Client: The target is the probable nicotinate-nucleotide adenylyltransferase from Porphyromonas: MAKHIVLFSGSFNPMHIGHLCLANYVAELHPDVDEVWLMVTPANPFKSHTHLLDEDFRVRWASHQIGKHPKLKVSTIELSLPRPSYTFHTLKHLREQYPDYKFTLLMGMDSLETLPRWYEGERLIKDENILIYPRLGHDVPRSLSPLPKNITVIDAPIFDISATEIRSLLLQGHHLPYFLNMEITHPLYIELIDQLKHQPL

The starting minibinder is: GLKLDPDMIIEDQLKPEGRAIAERLFKKYTAKFEEDVARAKAESGSGSLTPQEINAIYVKYYQQMAEELMEKLDELDQ

Backbone model:
Amino acid sequence: MAKHIVLFSGSFNPMHIGHLCLANYVAELHPDVDEVWLMVTPANPFKSHTHLLDEDFRVRWASHQIGKHPKLKVSTIELSLPRPSYTFHTLKHLREQYPDYKFTLLMGMDSLETLPRWYEGERLIKDENILIYPRLGHDVPRSLSPLPKNITVIDAPIFDISATEIRSLLLQGHHLPYFLNMEITHPLYIELIDQLKHQPL
Amino acid sequence: GLKLDPDMIIEDQLKPEGRAIAERLFKKYTAKFEEDVARAKAESGSGSLTPQEINAIYVKYYQQMAEELMEKLDELDQ
């Protein structure tokens, strides 16, 4: 049987306990999943003004968070591909590199709402297995209701946590070790704060 | 209306027409951000801003950009 990989793309700026718990839920509790790949995305031009953490740091942080879990992996494949990082192209590359693997996309309900407007979005909707995690304030769009059989809303808990709010609270001087699953004295936590404080205007 | 999550990478995924709109809005709101940072520095007693003050200006303009982007994308769907 083909090895089944679920692809969870995000900036992970930084990865927080909501991302980690969701990935863990899918890897362990969703049927027939062999691995979940946390796909770290490249920076975009606007995020250079948002206290975007270095790509290398985001990878090191995420790698620390998943530890040695046998089903979780951090992937840098999108960082090595041409930009923009279109999901359609990433899947094409992954299938060329891993012809015997089965790939499923994992995205939030908010992403599903915009999916028809993505590059080759109609082909993704038609051809790809897609798992949708719930988000507060977002529902299946009418244009995709009822959902095609290849798109499934998973029964995961809602993790209503925002990396943007976390970065803002850290800049205000608050300590968030449990949101970040990282002790405030850990070198990575210290580096996180240093990067946020020294971002260019 | 539909609100973008600031951590979502929607701009990188959009079709060329939608991406062109996003790129124009990024340029527009980057200019607004830079102008307001400069104005706030000029009005401050110290001539500089704390990271918290800069972040507050950023969050304001990212929110405005996200709202305008979704309005423009909704117009394309009509």

Consultant: All structures and binding effects here are computed, not measured.

Client: Is glutamate in place of the binder's Met8 neutral for binding?

Consultant: No, it's predicted to be beneficial, and this candidate becomes the incumbent, the design to beat. The loop methionine only grazes target Lys47 and Asp110, and glutamate only grazes target Gly10 and Ser11. The benefit may come from elsewhere, as binder Gly1 gains backbone hydrogen bonds with target Pro157 and Phe159.

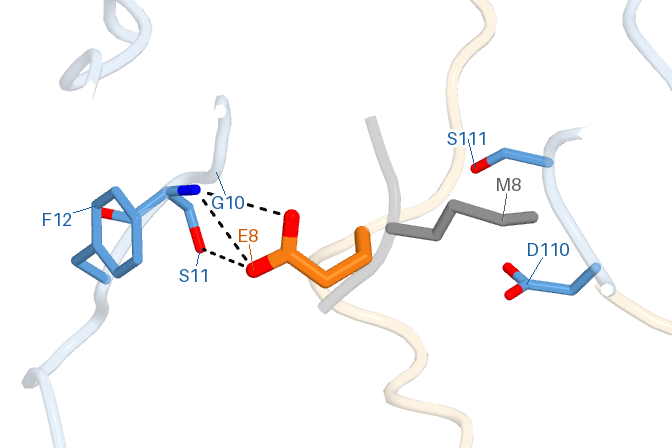
Glutamate (orange) in place of Met8 (gray), with target residues including Gly10, Ser11 and Asp110 in blue. These views use one predicted model apiece and draw its polar contacts as dashes; the description keeps to bonds found in a majority of the models.

Client: Evaluate the effect of alanine in place of Gln52 on affinity.

Consultant: Predicted affinity increases, so alanine stays. Both residues, in helix 2, rest against target Leu171 and Gln172, suggesting a methyl group suffices there. Binder Tyr58 also gains a hydrogen bond to the target's Thr50 backbone.

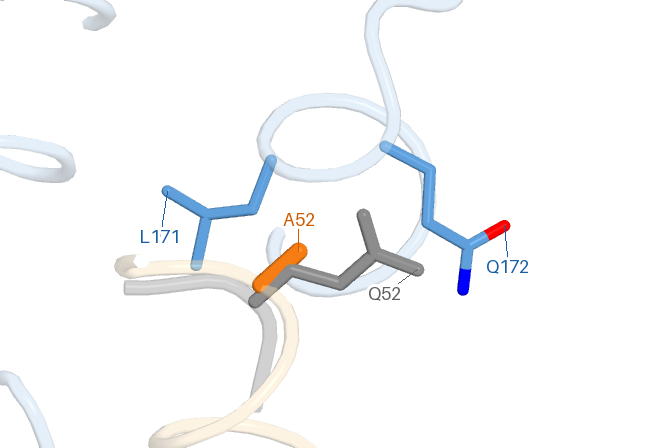
Alanine in place of Gln52, with target Leu171 and Gln172.

Client: How does a candidate with glutamine in place of Glu11, histidine in place of Gln13 and isoleucine in place of Lys15 stack up?

Consultant: Far behind the incumbent on predicted binding. In this loop, position 11 loses contact with target Phe46, histidine drops the hydrogen bonds to target Ser85 and Thr87, and isoleucine lets go of target Pro116 and Trp118. The blame can't be apportioned.

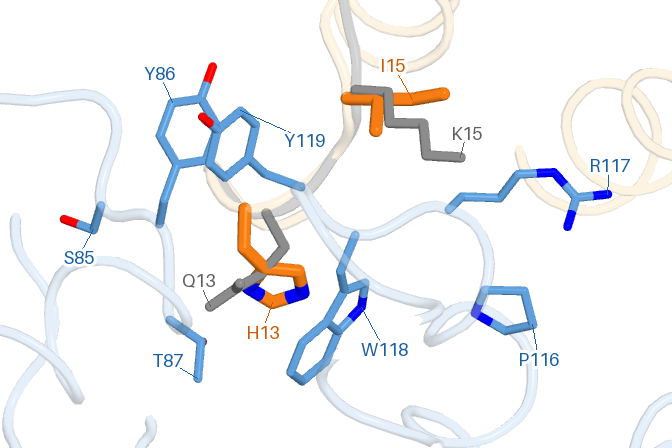
Histidine and isoleucine in place of Gln13 and Lys15, with target Ser85, Thr87 and Trp118.

Client: What's your verdict on lysine in place of Leu2, methionine in place of Glu8 and lysine in place of Met65?

Consultant: Favourable; modelled binding goes up, and all three carry forward. Their predecessors hardly engage the target. Now loop residue Lys2 forms a salt bridge with target Glu113, Met8 lies against target Asp110, and Lys65, in helix 2, hydrogen-bonds to the target's Phe46 backbone. Since glutamate beat methionine as a single replacement, the lysines plausibly drive the gain.

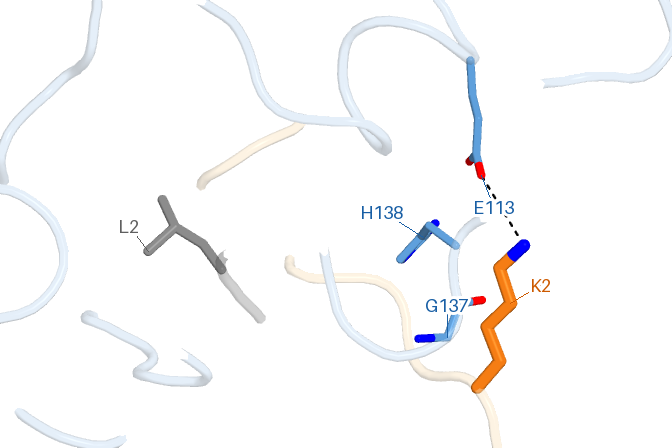
Lysine in place of Leu2, the old binder overlaid on the new pose, with target Glu113, Gly137 and His138.

Client: Is it neutral to put asparagine in place of Met8, leucine in place of Glu11 and serine in place of Met70?

Consultant: No, it's computed to be detrimental. Asparagine adds hydrogen bonds to target Asp110 and Ser111, but nonpolar leucine cannot keep glutamate's hydrogen bond to target Asn44 or its salt bridge with target Lys47. In helix 2, the short serine no longer reaches target Thr114.

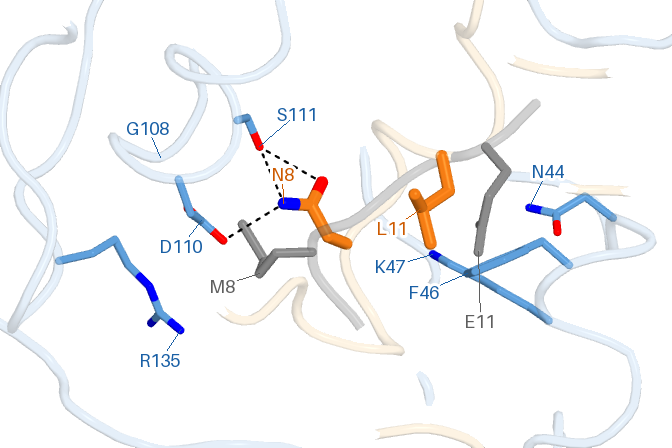
Asparagine and leucine in place of Met8 and Glu11, with target Asn44, Lys47, Asp110 and Ser111.

Client: What does glutamate in place of Tyr62 do to affinity?

Consultant: Nothing discernible in the predictions, so the incumbent stands. The helix 2 tyrosine leans on target Lys47 and Thr164, whereas glutamate merely brushes that lysine. The ring seems dispensable.

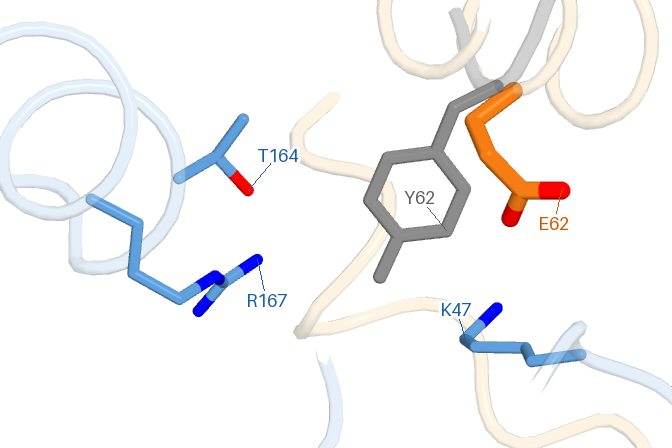
Glutamate in place of Tyr62, with target Lys47, Thr164 and Arg167.

Client: How does isoleucine in place of Leu4 compare with the incumbent?

Consultant: Roughly level on expected binding, and it isn't kept. This loop leucine only skims target His138, and its isomer finds no lasting contact, so little appears at stake.

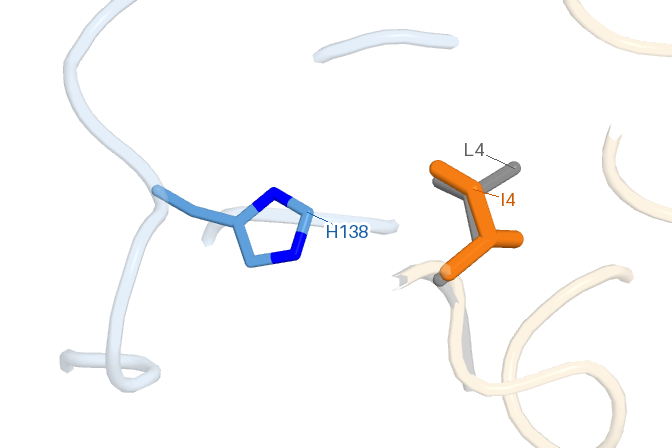
Isoleucine in place of Leu4, with target His138.

Client: Your verdict on serine in place of Asp7, asparagine in place of Glu11 and phenylalanine in place of Leu14?

Consultant: Unfavourable; predicted binding falls steeply. Removing the two loop carboxylates removes salt bridges with target Arg167 and Lys47 and hydrogen bonds to target Thr164 and Asn44. Phenylalanine spreads beyond leucine's contact with target Arg117 onto Thr114 and Trp118, apparently without compensating.

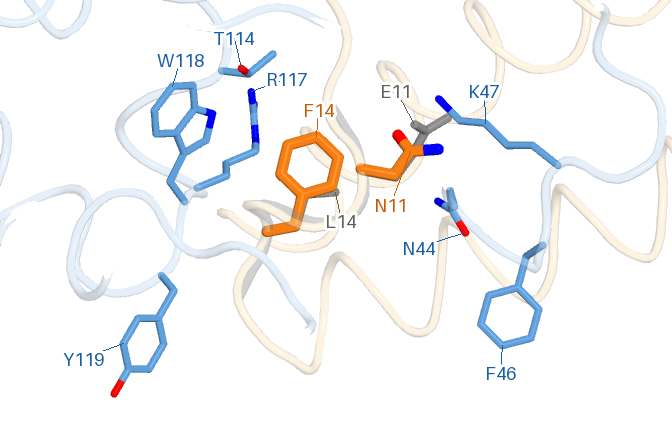
Phenylalanine and asparagine in place of Leu14 and Glu11, with target Asn44, Lys47, Arg117 and Trp118.

Client: Are glutamine in place of Asp5, asparagine in place of Gln13 and methionine in place of Asn55 neutral together?

Consultant: No, they're predicted to be highly detrimental. Loop position 5 trades a salt bridge with target Arg135 for a hydrogen bond to target Ser162. Asparagine, a carbon shorter than glutamine, holds target Thr87 but loses Ser85 and Tyr86. In helix 2, methionine still touches target His51 and Ser168 but gives up the hydrogen bonds to them.

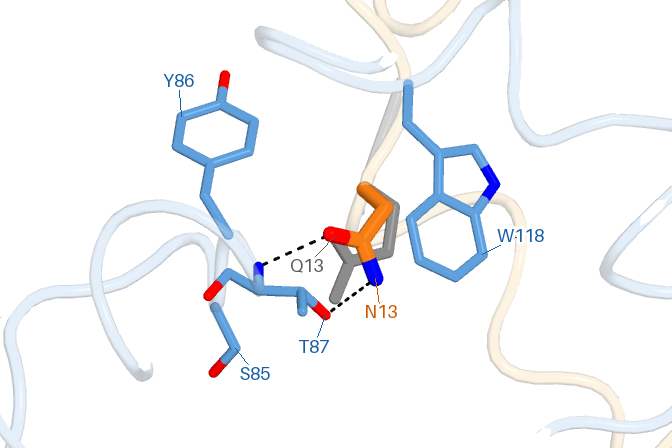
Asparagine in place of Gln13, with target Ser85, Tyr86, Thr87 and Trp118.

Client: Evaluate tyrosine in place of Leu73.

Consultant: Computed affinity decreases. Both helix 2 residues sit against target Arg117, and tyrosine's backbone even adds a hydrogen bond to it. Binder Gln13 slips off target Tyr86, but the contacts don't clearly explain the decline.

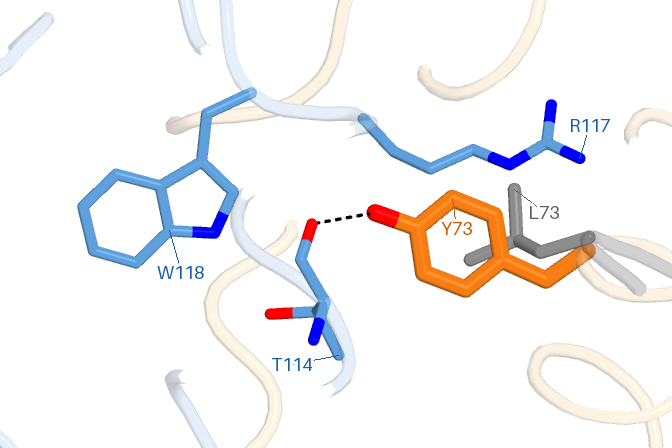
Tyrosine in place of Leu73, with target Thr114, Arg117 and Trp118.

Client: Where does a candidate with threonine in place of Ala22, aspartate in place of Phe26 and glutamate in place of Asn55 stand?

Consultant: Behind the incumbent in modelled binding. Binder Ala22 and Phe26, in helix 1, nestle against target Phe46; their polar replacements largely abandon it, probably suiting an aromatic ring poorly. Glutamate keeps the hydrogen bond to target His51 but loses the one to Ser168.

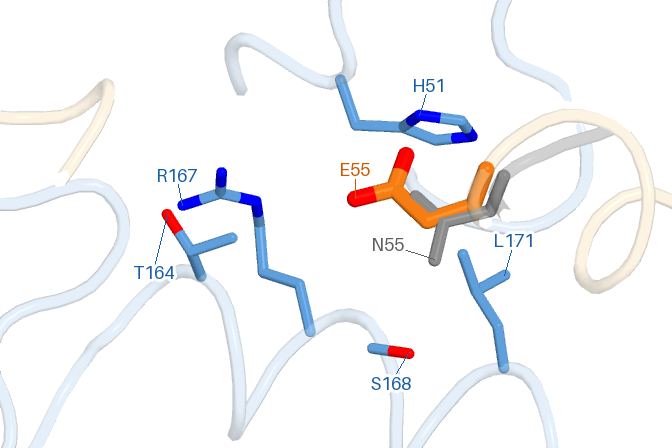
Glutamate in place of Asn55, with target His51, Ser168 and Leu171.

Client: How would you judge leucine in place of Pro6, asparagine in place of Glu11 and isoleucine in place of Lys15?

Consultant: Unfavourable; expected binding drops sharply. Target Lys47 loses both its hydrogen bond with the binder's Pro6 backbone and its salt bridge with binder Glu11. Isoleucine retains the backbone pairing with target Arg117 but forfeits target Pro116, Trp118 and Glu122. The loop seems to loosen at several points.

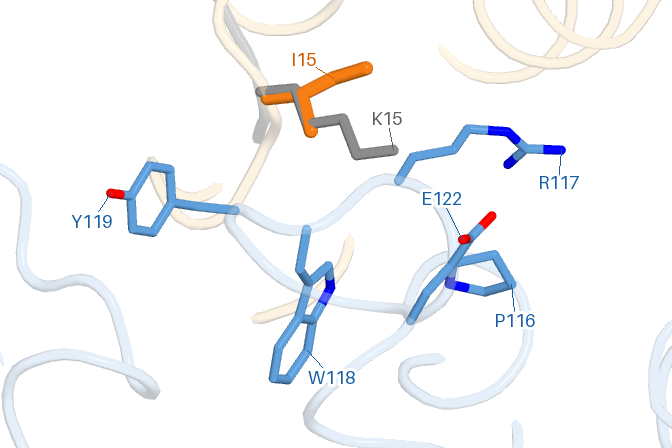
Isoleucine in place of Lys15, with target Pro116, Arg117, Trp118 and Glu122.

Client: Is binding indifferent to leucine in place of Lys2, tyrosine in place of Asp12 and serine in place of Met70?

Consultant: No, it's predicted to suffer greatly. The salt bridge to target Glu113 and the contact with target Thr114 disappear. Tyrosine presses against target Pro42 through Pro45, where the loop aspartate made at most glancing contact. Its bulk may disturb neighbouring binder Glu11, which parts from target Lys47.

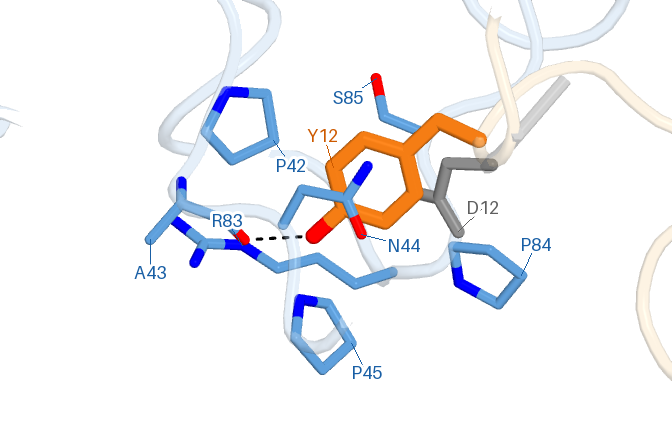
Tyrosine in place of Asp12, with target Pro42 through Pro45 and Pro84.

Client: Assess aspartate in place of Ile10, aspartate in place of Tyr58 and glutamate in place of Tyr62.

Consultant: Predicted affinity increases, making this the incumbent. Loop residue Asp10 hydrogen-bonds to target Asn44, which isoleucine scarcely reached. In helix 2, tyrosine contacts with target Lys47, Ser48, His51 and Thr164 give way to hydrogen bonds with Ser48, a good donor for carboxylates. Glu62 was neutral alone, so the gain probably needs one or both aspartates.

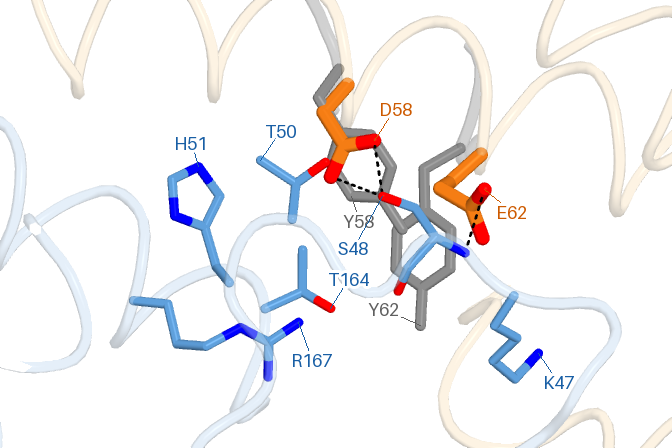
Aspartate and glutamate in place of Tyr58 and Tyr62, with target Lys47, Ser48 and His51.

Client: How does tyrosine in place of Pro51 stack up?

Consultant: About level in computed binding, so proline stays. Both touch target Lys197 from helix 2; tyrosine also reaches target Leu171, to no evident benefit.

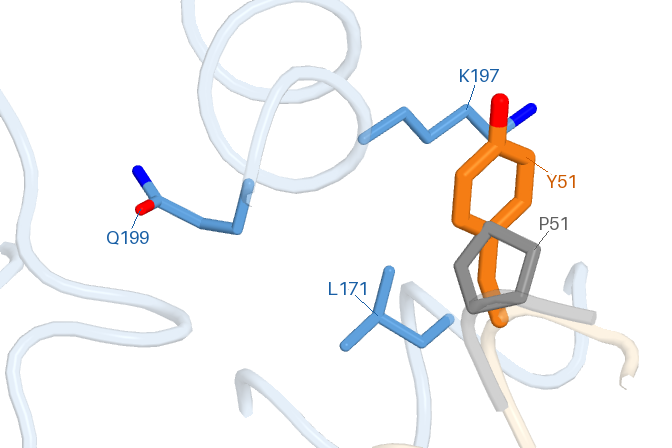
Tyrosine in place of Pro51, with target Leu171, Lys197 and Gln199.

Client: What verdict does glutamine in place of Lys15 get?

Consultant: Neutral; predicted binding is flat, and lysine remains. Glutamine loses contact with target Trp118 but preserves the backbone pairing with target Arg117, which may matter more than the charge.

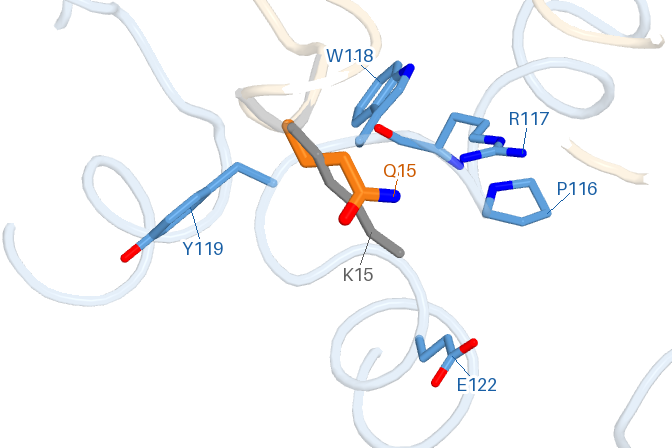
Glutamine in place of Lys15, with target Arg117, Trp118 and Glu122.

Client: Which candidate is best overall?

Consultant: The one carrying Lys2, Asp10, Ala52, Asp58, Glu62 and Lys65, with Met8 restored. It is predicted to bind far better than the start: GKKLDPDMIDEDQLKPEGRAIAERLFKKYTAKFEEDVARAKAESGSGSLTPAEINAIDVKYEQQKAEELMEKLDELDQ

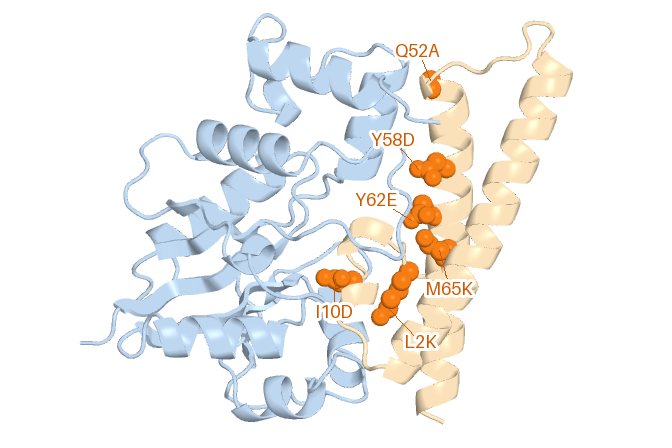
The final complex, target pale blue and binder pale orange, with side chains that differ from the start as orange spheres.

Client: What does this target want from a binder?

Consultant: The predictions favour a loop with well-placed charges: binder Asp5, Asp7 and Glu11 facing target Arg135, Arg167 and Lys47, and binder Lys2 facing target Glu113. Binder Gln13 supplies an amide long enough to bridge target Ser85 and Thr87. On the binder's helices, they favour nonpolar Ala22 and Phe26 against target Phe46, Met70 against target Thr114, a small residue at 52, and hydrogen-bonding side chains at 55, 58 and 65.

They argue against replacing binder Glu11 or Gln13, which accompanies a loss every time, and against tyrosine at 12 or 73. Binder positions 4, 15, 51 and 62 tolerate the single replacements tried. Most other preferences come from grouped replacements, so each residue's share remains an inference.